# Substitutions in a nanobody against a RadC-like JAB domain

The target was a RadC-like JAB domain-containing protein from Pseudomonadota.

Target sequence: MFTNTMSIFVKLVSPVIYPREVVKAALAHNAASVMLAHNHPSGTLEPSAADRKLTNTLKQALELIDVRVLDHFIVAGTQVHSFAEHGQL

Starting nanobody (both chains numbered sequentially): QVQLVESGGGLVQPGGSLRLSCAASGFTLSDYITSWVRQAPGEGFEWVSSIFPGGSVYDGDSAKGRFTTSRDDAKNTLYLQMSNLQPEDTGVYYCATDSDSDGVFLEDSWGQGTQVTVSS

Co-folded model of the target and the binder:
């Protein structure tokens, strides 16, 4: 299947994230795939429309350089939402 | 100073079990996303699982149904209980914690790794 798999976690620490910074990180680490994570300080677990749009934008940007988004996790306190588990990738 | 030490690896037969440990010092594991990753000979790193501050665990495809990740906060130690091991699971297993805040988590702190060899 895959003979060279490299995965990185990218923590999205701002409500405004720039796809070029994620792409730079993926390239700097020679990543073949990424897992994305970010916090909802409000405690709301459900992805916002902005979260879904950002996820799609990042998927498209990373796809151009052959990097796969494996999942996107939203952390709200002690709870976690997985985009992949909810069919949202 | 941040330190992660993996242990518990060894040689097992196919179908066997091992429990890996990752002892952390210099920081509190439950404050970070902490992950098991592995590297087979001649391959890149493969994500095995992650545990989040609240204790939620997410498994990669290789771990689902066979591996259980847990954390003992009192001992500041991460565990990987592996069962039904197969030759494809052979590799060096590392624990890694996310970096503080600002980007890529793969690897501000990694242990030296512990070797798991599955061979008949």
């Amino acid at each position: 299947m895959f003979t060279n798999t490299m995965s990185i976690f990218v923590k999205l620490v701002s409500p405004v994230i720039y796809p070029r910074e994620v792409v730079k990180a993926a390239l700097a680490h020679n990543a073949a795939s990424v897992m994305l994570a970010h916090n909802h300080p409000s405690g709301t677990l459900e992805p916002s429309a902005a979260d879904r749009k950002l996820t799609n934008t990042l998927k498209q940007a990373l796809e151009l350089i052959d990097v796969r988004v494996l999942d996107h996790f939203i952390v709200a306190g002690t709870q976690v939402h997985s985009f992949a588990e909810h069919g949202q990738l | 100073q941040v330190q992660l030490v993996e242990s518990g690896g060894g040689l097992v037969q196919p179908g066997g079990s091992l429990r890996l440990s990752c002892a952390a010092s210099g920081f509190t594991l439950s404050d970070y996303i902490t992950s098991w990753v592995r590297q087979a000979p001649g391959e890149g790193f493969e994500w095995v699982s992650s545990i989040f501050p609240g204790g939620s665990v997410y498994d990669g495809d290789s771990a689902k149904g066979r591996f259980t990740t847990s954390r003992d906060d009192a001992k500041n130690t991460l565990y990987l209980q592996m069962s039904n091991l197969q030759p494809e699971d052979t590799g060096v297993y590392y624990c890694a914690t996310d970096s503080d805040s600002d980007g890529v988590f793969l690897e501000d702190s990694w242990g030296q790794g512990t070797q798991v060899t599955v061979s008949s």

Binding was never measured; all structures and effects described here came from computational prediction.

## Y58H and F105Y

Together, Y58H in CDR2 and F105Y in CDR3 lowered predicted affinity and were discarded. Binder Y58 had packed against target F73, V80, S82 and E85, while F105 only grazed target F9. The variant could not be placed reliably. The smaller, more polar histidine may have covered its patch poorly, but this pair did not separate the two effects.

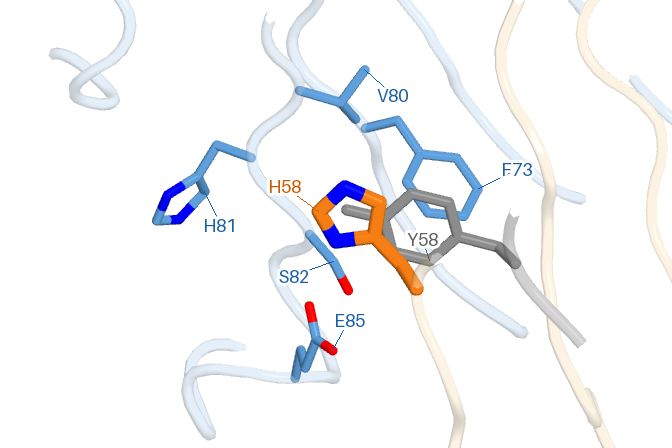
Y58H near target F73, V80, S82 and E85, with the old side chain gray, the new one orange and target residues blue. Only one of the repeated predictions is pictured each time, with dashes for its possible hydrogen bonds; only those that persist from model to model count as bonds in the text.

## F52W and F105I

With F52W and F105I, modelled binding dropped, and the parent was retained. Binder F52 in CDR2 had rested on a hydrophobic strand surface formed by target F73, V75 and V80. No dependable pose emerged. Tryptophan may have been too bulky there, although replacing the lightly engaged F105 could also have contributed.

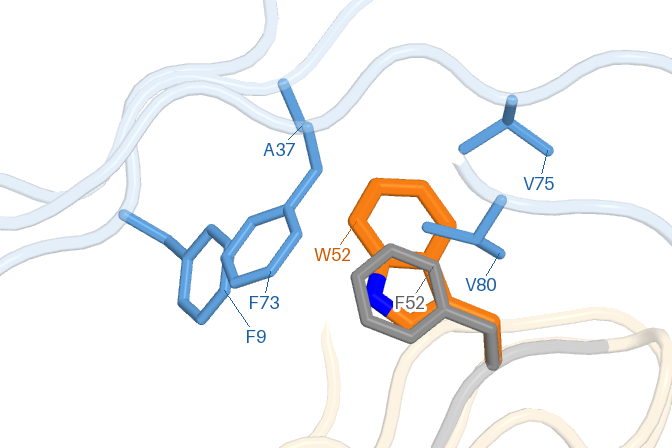
F52W, with the variant laid onto the earlier pose, near target F73, V75 and V80.

## F105Y

The F105Y variant was predicted to bind about as well as the parent and was not kept. The marginal contact with target F9 faded, binder E107 picked up packing on that residue, and framework E43 left target T3. Tolerance of this tyrosine alone pointed to Y58H, or the combination, as the earlier liability.

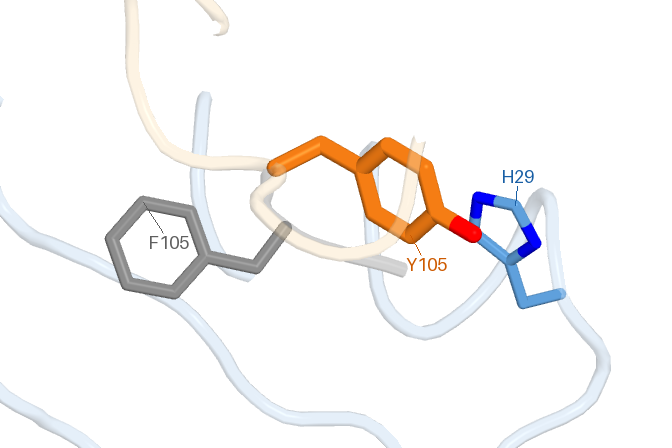
F105Y near target H29, with the old binder laid onto the new pose.

## V104F

V104F in CDR3 was classed as affinity-preserving in the prediction and was set aside. Valine had packed on target V10 and the helix residue A25, whereas phenylalanine retained only V10. Binder E43 also lost target T3. The larger side chain evidently found no additional surface in this pose.

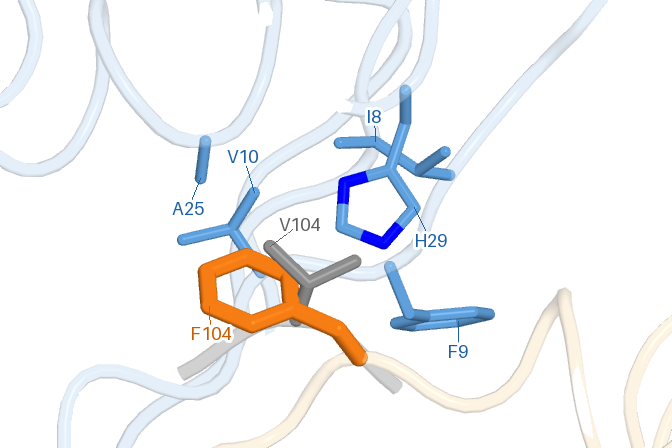
V104F near target V10, A25 and H29.

## Y58R

Put simply, Y58R left the binder predicted to hold the target much as before, and it was not adopted. Arginine kept target F73 and formed a salt bridge with E85 but gave up V80 and S82. Binder F45 gained a backbone hydrogen bond with target M6, while E43 lost target T3. Charge pairing may have offset the reduced packing.

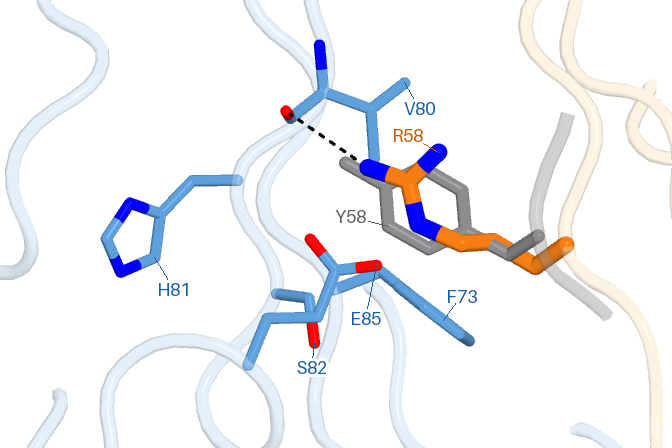
Y58R near target F73, V80, S82 and E85.

## L106W and E107W

With L106W and E107W in CDR3, the parent was outperformed in predicted binding, and this variant replaced it. Binder L106 had only brushed target F9, and E107 had no consistent partner. W106 now packed on target F9 and K11 and made a backbone hydrogen bond with F9, while W107 covered target S7, F9 and M35. Binder Y58 lost its packing on target E85. Burial of this largely nonpolar strand surface plausibly explained the gain, though neither tryptophan could be credited alone.

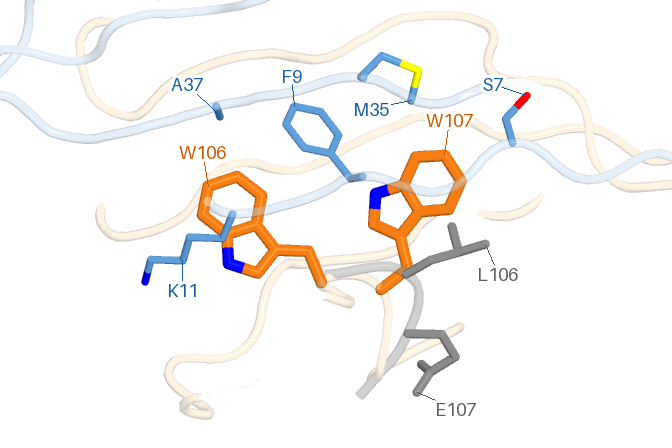
L106W and E107W near target S7, F9, K11 and M35, with the old binder laid onto the new pose.

## S56K

S56K in CDR2 raised predicted affinity and was carried forward. Serine had packed on target V80; lysine preserved that contact and added a salt bridge with target E85. Its long aliphatic stem and charged tip appeared well matched to a hydrophobic residue beside an acidic one.

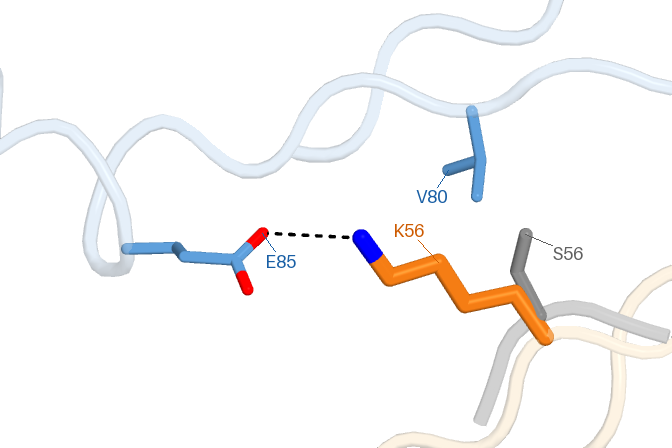
S56K near target V80 and E85.

## V104F

Given V104F on this parent, computed binding stayed level, so valine remained. Its packing on target V10 and A25 gave way to glancing contacts with V10, K11 and V13. A new salt bridge between binder D98 and target K11 may have compensated for the poorly seated ring.

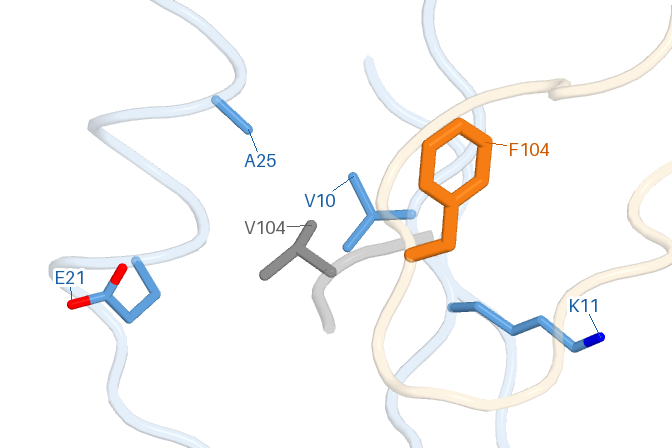
V104F near target V10, K11, E21 and A25.

## S35I and G54Q

The variant combining S35I in CDR1 with G54Q in CDR2 was predicted to bind far less avidly than the parent and was rejected. Binder S35 and G54 had lain at the fringes of target F9 and T78, respectively. The prediction settled on no clear pose. Either larger residue might have crowded its surroundings, and removing glycine might have strained the loop.

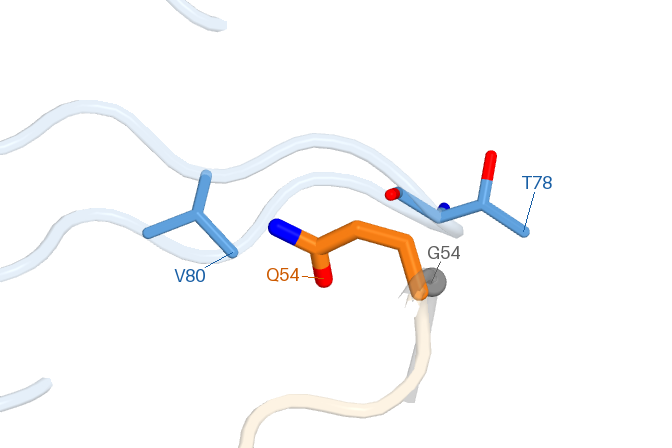
G54Q near target T78 and V80.

## I33Y and F52I

I33Y in CDR1 with F52I was classed as strongly affinity-lowering in the prediction and was dropped. Binder I33 had packed on target F9, and F52 on target F73, V75 and V80. The variant had no trustworthy placement. Both pairs that replaced F52 had lost ground, suggesting that phenylalanine fitted its site closely, although the partner substitutions left this uncertain.

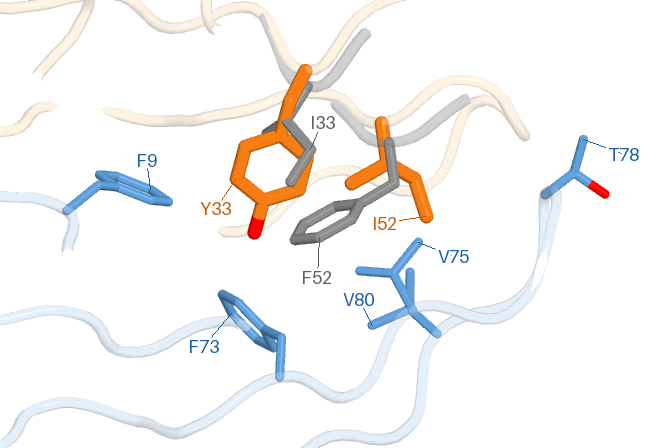
F52I and I33Y near target F9, F73, V75 and V80.

## G103E

G103E in CDR3 left the binder expected to attach just as before, and the parent stood. Glycine had skimmed target K11 and V13, and glutamate skimmed only K11. No salt bridge formed despite the complementary charges, possibly because the carboxylate faced solvent.

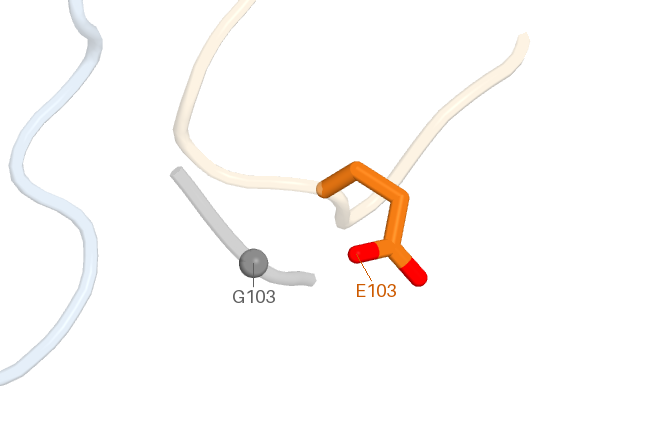
G103E, with no target residue close enough to be drawn.

## S35Y and W106Y

Against S35Y with W106Y, the parent remained the better predicted binder and was kept. In the current parent, W106 had shifted to pack on target M6, I8 and H29, with a hydrogen bond to H29. Y106 packed on target I8 and F9 instead, and Y35 pressed more fully on F9 than serine had. Binder D98 gained a salt bridge with target K11, but W107 lost target M35. The new rings may have displaced W107.

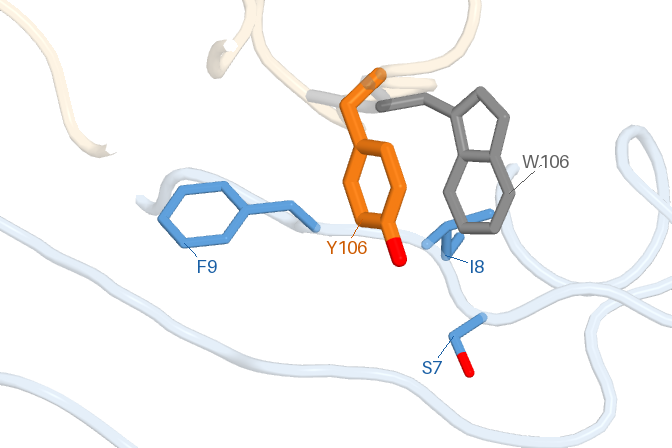
W106Y near target S7, I8 and F9, with the old binder laid onto the new pose.

## K56H

K56H lowered predicted affinity, so lysine was retained. Histidine packed on target Q79 and V80 and hydrogen-bonded to the T78 backbone, but the salt bridge with target E85 disappeared, as did the hydrogen bond from binder Y58 to E85. New salt bridges from binder D98 and D100 to target K11 did not make up the difference. Like serine, histidine was probably too short and too weakly charged to engage E85.

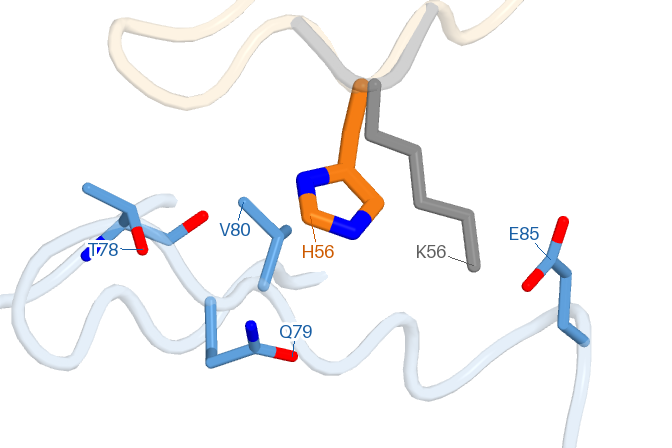
K56H near target T78, Q79, V80 and E85.

## F105Y

With F105Y on this parent, modelled binding held steady, and the substitution was not retained. The ring moved from target K11 to V10 and A25. Binder D98 gained packing and a salt bridge at target K11, and S99 gained a backbone hydrogen bond to it. The contacts did not explain why these additions brought no benefit.

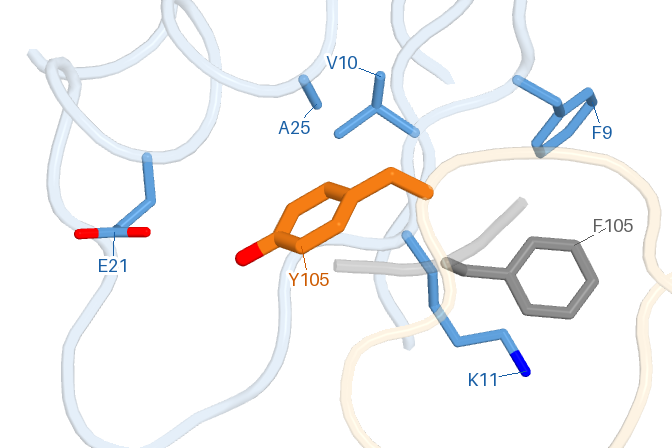
F105Y near target V10, K11 and A25.

## G54Y and W106R

The variant carrying G54Y and W106R was predicted to bind much less avidly than the parent and was discarded. Binder G54 had bordered target T78, and W106 had engaged target M6, I8 and H29. No convincing complex was obtained. Arginine may have been unwelcome on a largely nonpolar surface near target K11, or tyrosine may have distorted CDR2.

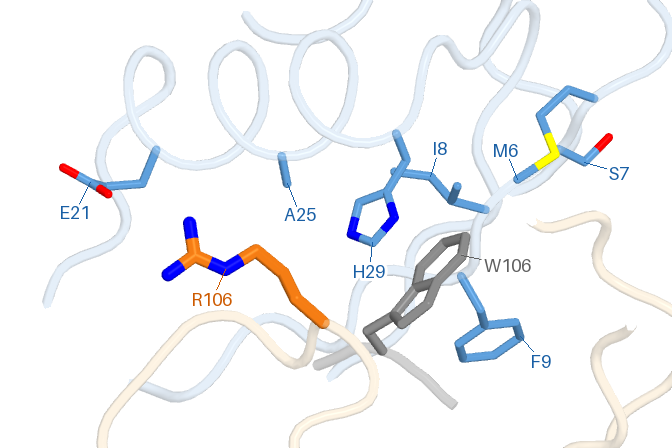
W106R near target M6, I8, F9 and H29.

## W106L

W106L, which restored the starting leucine, was classed as affinity-enhancing in the prediction and gave the next parent. The contacts with target M6, I8 and H29 were exchanged for packing on F9 and K11 and a backbone hydrogen bond with F9. Binder F105 took over target V10 and A25 from V104, and I33 lost target F9. The smaller side chain may have let CDR3 lie more comfortably along the target strand. This result also suggested that E107W had been the useful half of the earlier tryptophan pair.

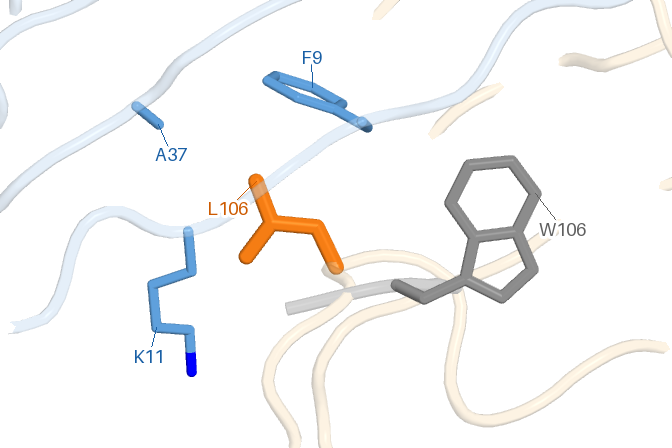
W106L near target F9, K11 and A37, with the old binder laid onto the new pose.

## V104F

On this parent, V104F made the binder grip the target more tightly in the prediction, and it was adopted. Valine had contributed only a backbone hydrogen bond with target K11. Phenylalanine kept it and packed on target V10 and the helix residues E21, V22 and A25. Binder D98 gained packing and a salt bridge at target K11, and D100 a backbone hydrogen bond to it. The substitution had previously been neutral, so its value probably depended on the rearranged CDR3 directing the ring between strand and helix.

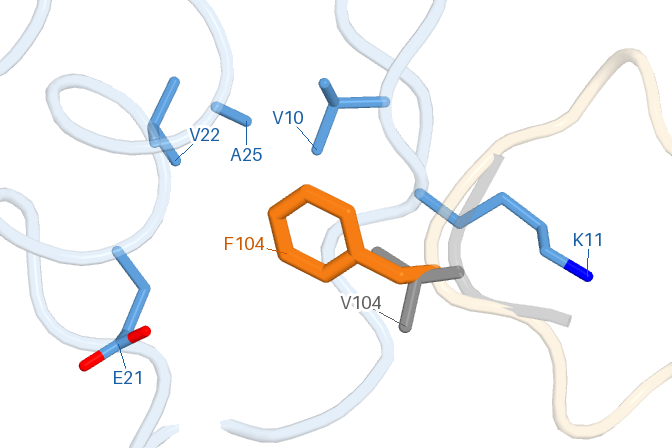
V104F near target V10, K11, E21, V22 and A25.

## F105Y

With F105Y, the parent was matched in predicted binding and stayed in place. Tyrosine preserved packing on target V10, A25 and H29 but lost I8. As in the other variants carrying F105Y alone, the added hydroxyl appeared tolerated without being useful.

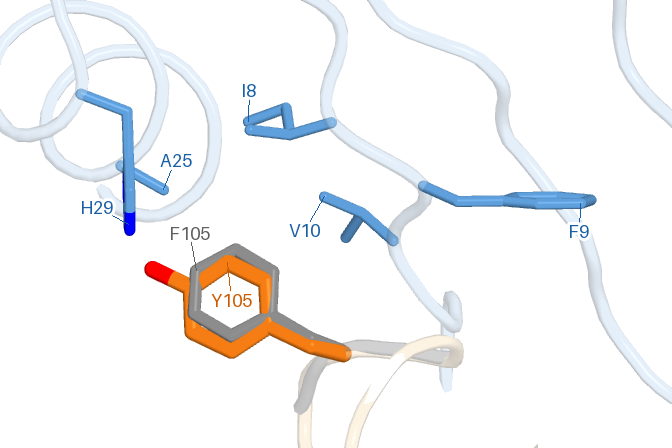
F105Y near target I8, V10, A25 and H29.

## S101D

S101D in CDR3 kept predicted affinity essentially unchanged and was not carried forward. A slight contact with target K11 became a backbone hydrogen bond, but no salt bridge formed. Binder D98 already paired with that lysine, which may have left little for another carboxylate to add.

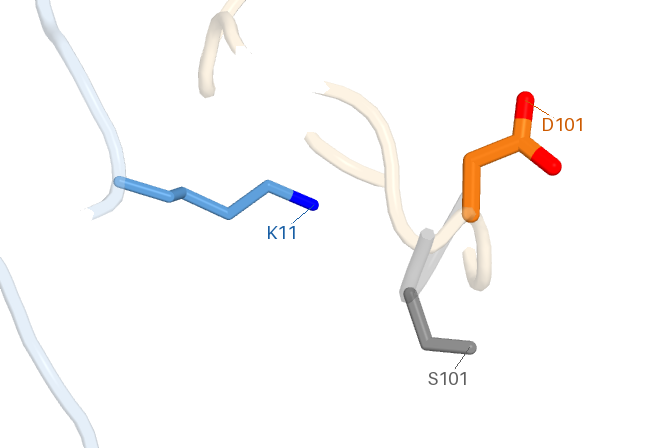
S101D near target K11.

## Final design

The best design carried S56K, V104F and E107W. It was predicted to bind far better than the starting nanobody, with a confidently modelled interface.

Final sequence: QVQLVESGGGLVQPGGSLRLSCAASGFTLSDYITSWVRQAPGEGFEWVSSIFPGGKVYDGDSAKGRFTTSRDDAKNTLYLQMSNLQPEDTGVYYCATDSDSDGFFLWDSWGQGTQVTVSS

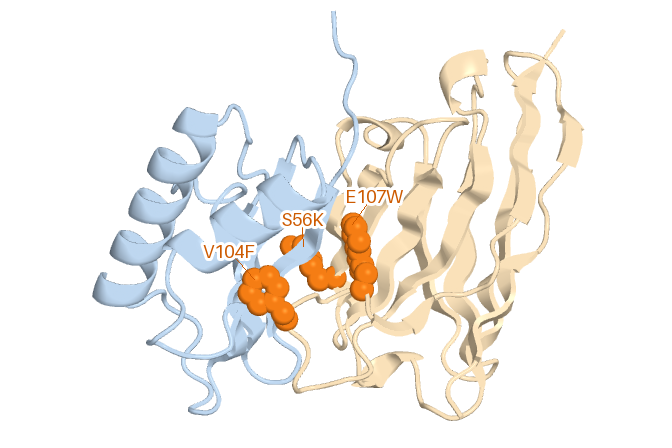
The final complex, with the target pale blue, the binder pale orange and the side chains that differ from the start as orange spheres.

## What the predictions favored

The predictions favored a CDR3 lying along the target strand from S7 to K11, with backbone hydrogen bonds from binder positions 104 and 106. Position 107 suited a large aromatic covering target S7, F9 and M35, while leucine was preferred over tryptophan at 106. Phenylalanine at 104 helped once it could reach target E21, V22 and A25, and position 105 accepted phenylalanine or tyrosine.

In CDR2, the favored arrangement placed F52 and Y58 on the hydrophobic patch around target F73 and V80, with a long, positively charged residue at 56 reaching target E85. Binder framework residues completed the interface: F45 packed on target M6, W47 packed on target M35 and L70, and D61 paired with target R68.

The predictions argued against histidine at binder position 56 and probably at 58. Replacing F52, enlarging I33, S35 or G54, and placing arginine or tyrosine at 106 also accompanied losses, though only in paired substitutions. Extra acidic residues near target K11 brought no predicted gain.